The target is the [ribosomal protein bS18]-alanine N-acetyltransferase of Rhodobacterales; the sequence used may represent one domain of it.

Target sequence: MTPEQLEAIHEAAFTQTRPWSASEFSSFLESPLCFLVTNDESFALGRVIGPEAELLTLAVHPMTQGKGLGRICLEQFESAAQIRGAEESFLEVAADNTPAISLYKTNGYTQISHRKNYYETTDGTRRDALIFRKSLIF

Starting minibinder, 73 residues: NNGGDEEEDERQRAEIFEAAVAELRELEAEGVISRREFERSERQAWRRVYLAPDPADARRAIEELFEYLERLR

The site spans several strands and the neighbouring helix and loops. It mixes nonpolar target residues, such as Phe28, Ile49, Ile112 and Ile131, with acidic Glu24, Glu52, Glu54 and Glu92 and basic Arg18, Arg47 and Arg115. The binder meets it through helix 2, with support from helix 3. All structures are models, and effects on binding are predicted from them rather than measured.

## Step 1: E37V

Taken alone, the E37V variant is predicted to bind about as tightly as the starting design, which remains the current lead. In helix 2, valine retains the glutamate's contact with target Phe28 but cannot hydrogen-bond to Ser27, so that bond appears dispensable here.

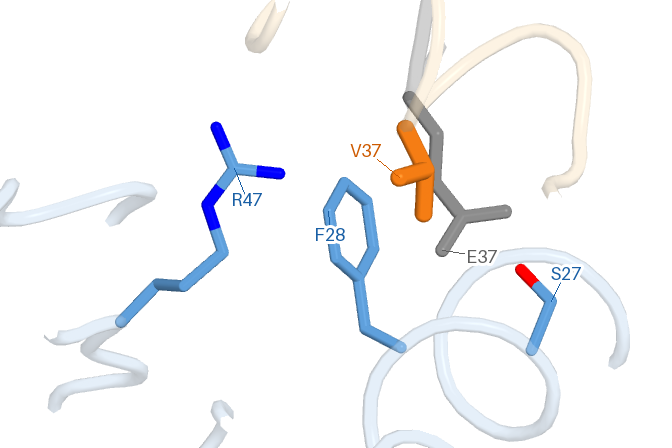
E37V beside target Ser27, Phe28 and Arg47, with the old side chain gray, the new one orange and target residues blue. The close-ups each come from a single predicted structure, whose polar contacts are dashed; the text goes by what most predictions agree on, which may be fewer bonds.

## Step 2: R36P

R36P on the binder raises predicted binding and is carried forward. Arg36 in helix 2 lies against target Trp20 and Phe28 and pairs with Glu24, but sits near the like-charged Arg18. Proline rests on target Glu24, Ser27 and Phe28, and binder Glu37 gains a hydrogen bond to target Ser31. Relief of repulsion, with added packing by helix 3, may outweigh the lost salt bridge.

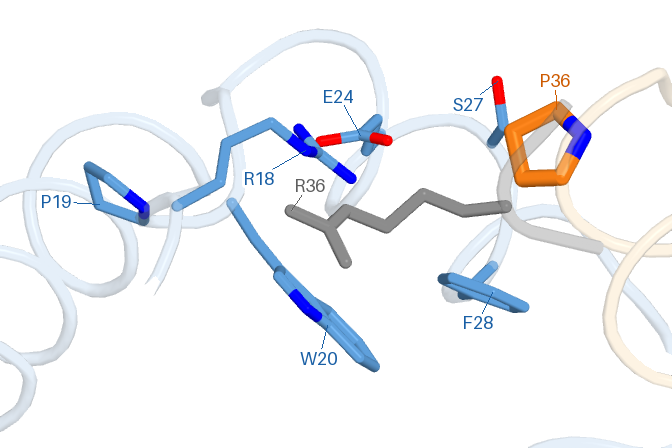
R36P with target Arg18, Trp20, Glu24, Ser27 and Phe28.

## Step 3: W46D

In the computational screen, W46D is predicted to leave binding essentially unchanged, and it is not retained. Trp46 in helix 2 lies against target Arg115 and Ile131, whereas aspartate forms a salt bridge with Arg115. The charge pair may offset the lost packing in this background.

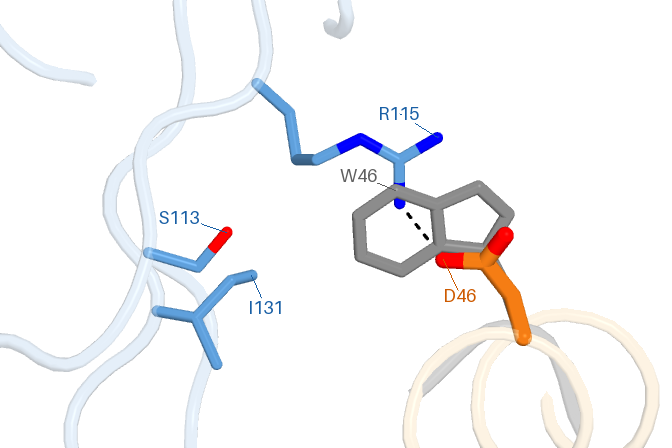
W46D with target Ser113, Arg115 and Ile131.

## Step 4: R43M

Relative to the current lead, R43M makes the modelled interaction much stronger, and it is kept. Arg43 in helix 2 pairs with target Glu92 and hydrogen-bonds to Tyr118; methionine instead fits against both and against Arg115. Binder Arg40 switches its salt bridge from target Glu54 to Glu92, and binder Glu42 gains one with target Arg115, although binder Gln44 loses contacts. A flexible, neutral side chain may suit this mixed-charge patch by filling it while letting its neighbours pair.

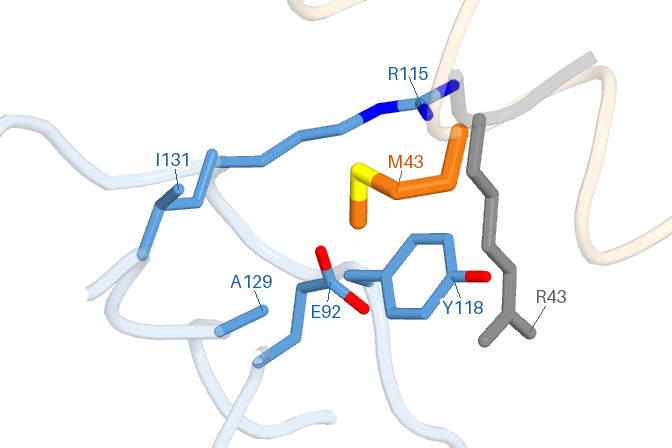
R43M with target Glu92, Arg115 and Tyr118.

## Step 5: W46Q

Consider W46Q: predicted affinity falls far below that of the current lead, now R36P+R43M. Glutamine hydrogen-bonds to target Arg115 but does not replace the ring's packing there or on Ile131. Binder Glu42 loses its salt bridge and binder Leu51 its packing, suggesting that the tryptophan also supports nearby contacts.

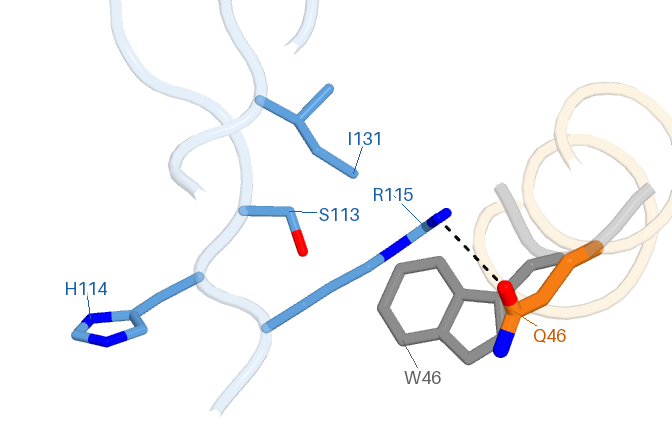
W46Q with target Ser113, His114, Arg115 and Ile131.

## Step 6: E39I

On its own, E39I is expected to make the binder hold the target less tightly than the current lead does. Glu39 in helix 2 lies near the like-charged target Glu24, and isoleucine makes no lasting contact. Removing a repulsion would ordinarily help, so the contacts do not explain this result.

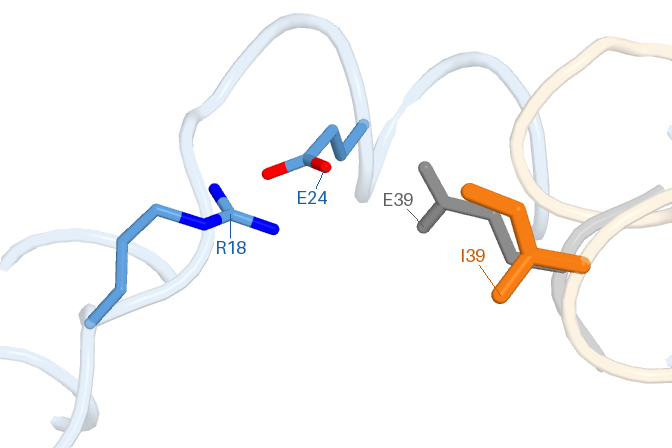
E39I with target Arg18 and Glu24.

## Step 7: W46G

With W46G on the binder, predicted binding is sharply down against the current lead. Glycine only grazes target Arg115 and leaves Ile131, and binder Glu42 again loses its salt bridge. The missing ring probably accounts for much of the drop, and glycine may also destabilize the helix.

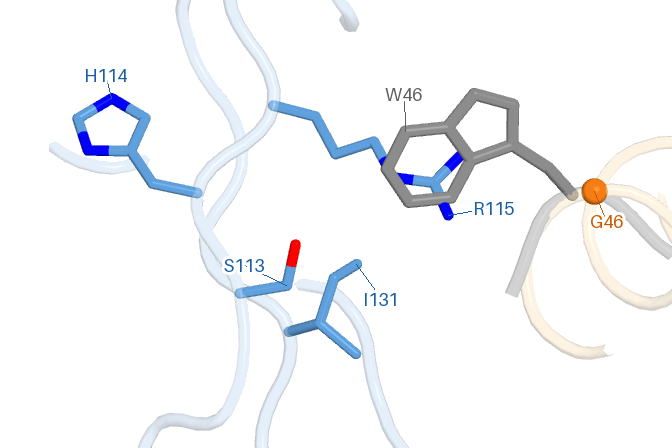
W46G with target Ser113, His114, Arg115 and Ile131.

## Step 8: E42R

The screen predicts that E42R weakens binding relative to the current lead. Glu42 in helix 2 pairs with target Arg115, whereas arginine finds no stable partner. Loss of that attraction is the likely cause.

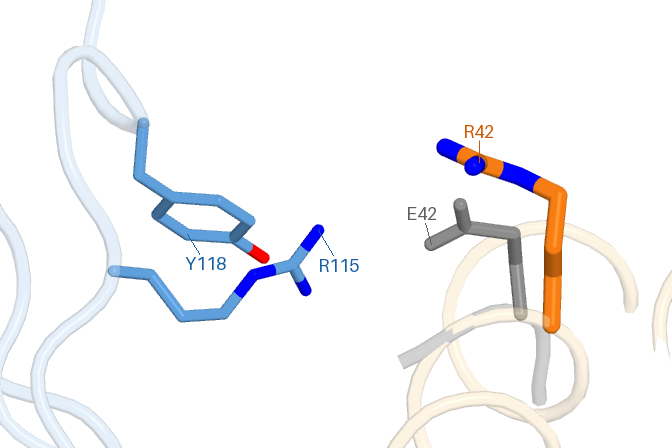
E42R with target Arg115 and Tyr118.

## Step 9: E37K

Compared with the current lead, E37K makes the predicted interaction much weaker. Binder Glu37 touches target Phe28 and hydrogen-bonds to Ser31, but the lysine variant cannot be placed reliably, so its contacts are unknown. Repulsion from nearby target Arg47 is one possible explanation.

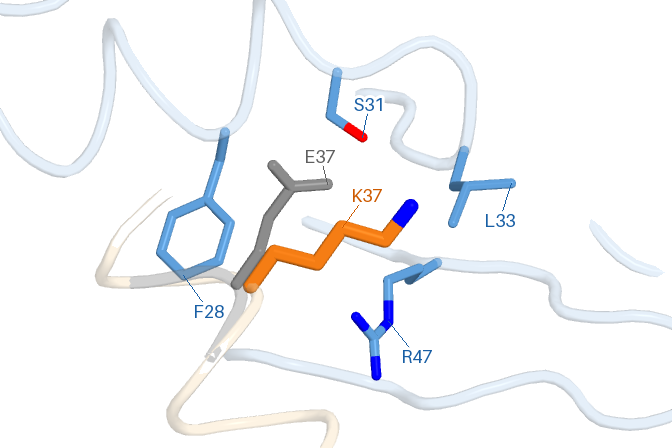
E37K laid onto the current lead's pose, with target Phe28, Ser31, Leu33 and Arg47.

## Step 10: R40E

Consider R40E, for which computed affinity is greatly lowered relative to the current lead. Arg40 in helix 2 lies against target Phe28 and Leu56 and pairs with Glu92. Glutamate keeps only the Leu56 packing and brings a negative charge beside Glu92, probably turning attraction into repulsion.

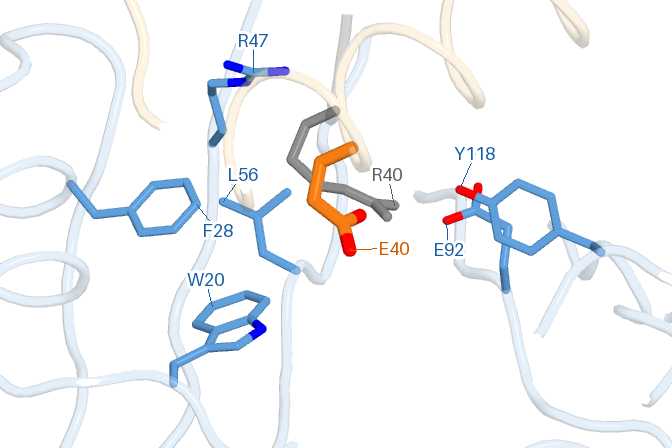
R40E with target Phe28, Leu56 and Glu92.

## Step 11: Y68E

Taken alone, the Y68E variant is predicted to bind less tightly than the current lead. Tyr68 in helix 3 covers target Ile49, Gly50 and Pro51, while glutamate reaches only Ile49. A broad ring appears to suit this uncharged surface better than a carboxylate.

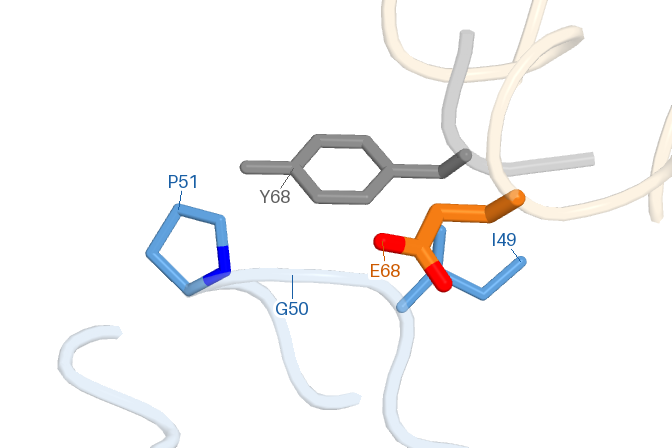
Y68E with target Ile49, Gly50 and Pro51.

## Step 12: W46D

W46D, now on a binder carrying Met43, sends predicted binding far below that of the current lead. Aspartate again trades the ring's packing for a salt bridge with target Arg115, but this time binder Glu42 and Met43 both lose contact with that arginine. The backgrounds here and in step 3 differ only by R43M, suggesting that aspartate disrupts the arrangement that methionine brings. A substitution that is neutral in one design can thus be costly in the next.

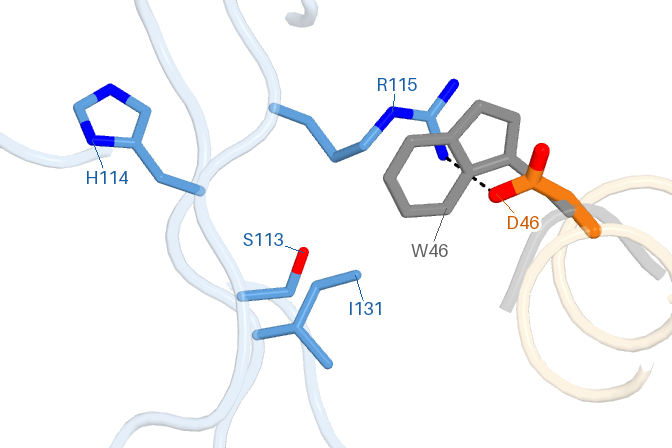
W46D with target Ser113, His114, Arg115 and Ile131.

## Step 13: W46F

In the screen, W46F is predicted to weaken binding relative to the current lead. Phenylalanine preserves the contacts with target Arg115 and Ile131, and binder Glu42 keeps its salt bridge, which may explain a milder loss than with glutamine, glycine or aspartate in this background. The smaller ring may fill the site less well, and binder Pro36 and Glu37 also lose some contact.

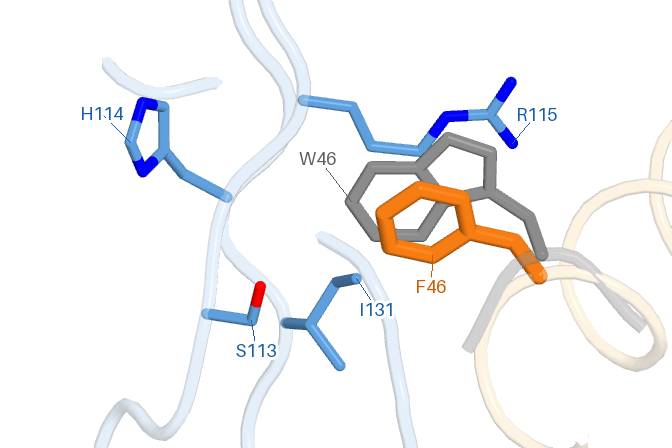
W46F with target Ser113, His114, Arg115 and Ile131.

## Step 14: E42I

Relative to the current lead, E42I makes the modelled interaction weaker. Isoleucine forfeits the salt bridge to target Arg115 without making a persistent contact of its own, and binder Met43 also leaves that arginine. Since neutral and positive replacements both fare worse, the negative charge itself seems to matter.

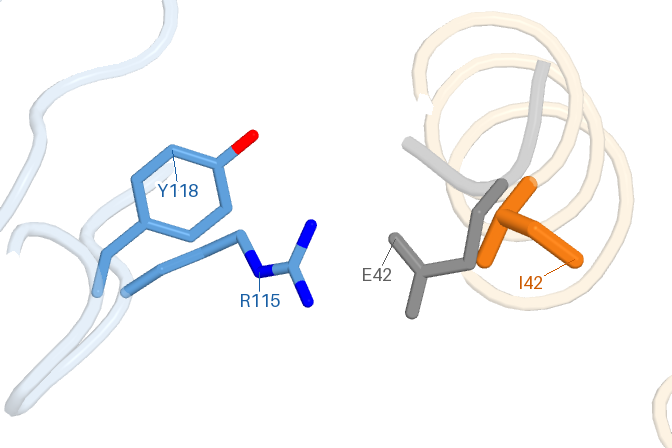
E42I with target Arg115 and Tyr118.

## Step 15: L51V

Consider L51V: predicted affinity is raised over the current lead, and the substitution is kept. Leu51 in helix 2 touches target Ile112 and Ser113, and valine only Ile112. However, binder Trp46 now reaches target His114, and binder Arg47 meets target Ile131. The shorter side chain may let this stretch of helix settle closer.

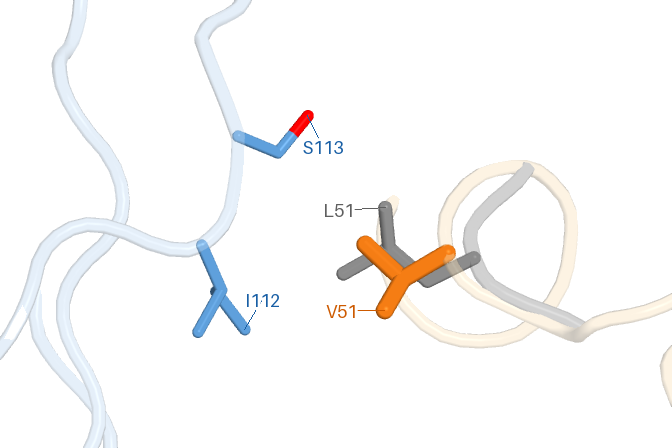
L51V with target Ile112 and Ser113.

## Step 16: E37R

The E37R variant is expected to bind far less tightly than the current lead. It removes the glutamate that contacts target Phe28 and Ser31, and its placement is too uncertain to assign new contacts. With lysine behaving similarly and valine tolerated in the starting design, positive charge seems a likelier cause than loss of the acid.

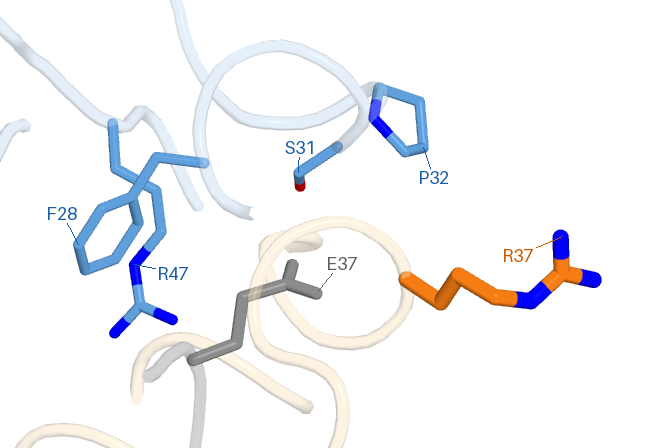
E37R laid onto the current lead's pose, with target Phe28, Ser31, Pro32 and Arg47.

## Final design and target preferences

The best design is R36P+R43M+L51V. It is predicted to bind much more strongly than the starting design, and its interface is modelled with confidence.

Final sequence: NNGGDEEEDERQRAEIFEAAVAELRELEAEGVISRPEFERSEMQAWRRVYVAPDPADARRAIEELFEYLERLR

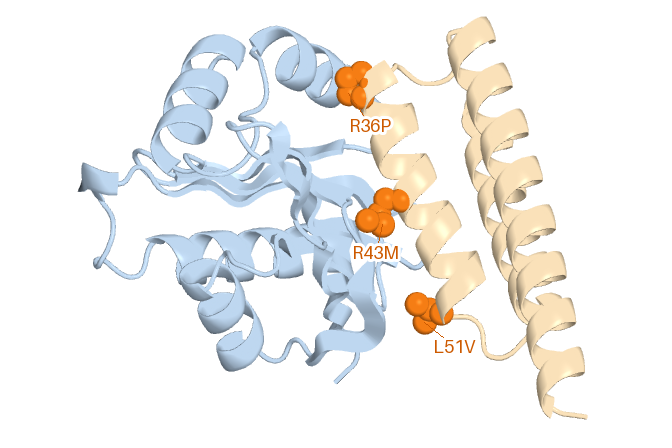
The final complex, with the target pale blue, the binder pale orange and the side chains that differ from the start as orange spheres.

The predictions favor a helix 2 that combines packing with matched charges. At its centre, binder Met43 and Trp46 lie against target Arg115, while an acidic residue at binder position 42 pairs with that arginine and a basic one at position 40 pairs with target Glu92. Compact, uncharged side chains are preferred on either side: proline at binder position 36 and valine at 51. In helix 3, tyrosine at position 68 suits the surface from target Ile49 to Pro51. Binder Arg47 and Arg48 pair with target Glu52, and binder Leu65 and Leu72 add nonpolar contacts, although these positions are not varied here.

The predictions disfavor positive charge at binder positions 37 and 42, arginine at 36 and 43, glutamate at 40 and 68, and isoleucine at 42 or, for unclear reasons, 39. Once Met43 is present, every tested replacement of Trp46 lowers predicted binding, with aromatic phenylalanine costing least.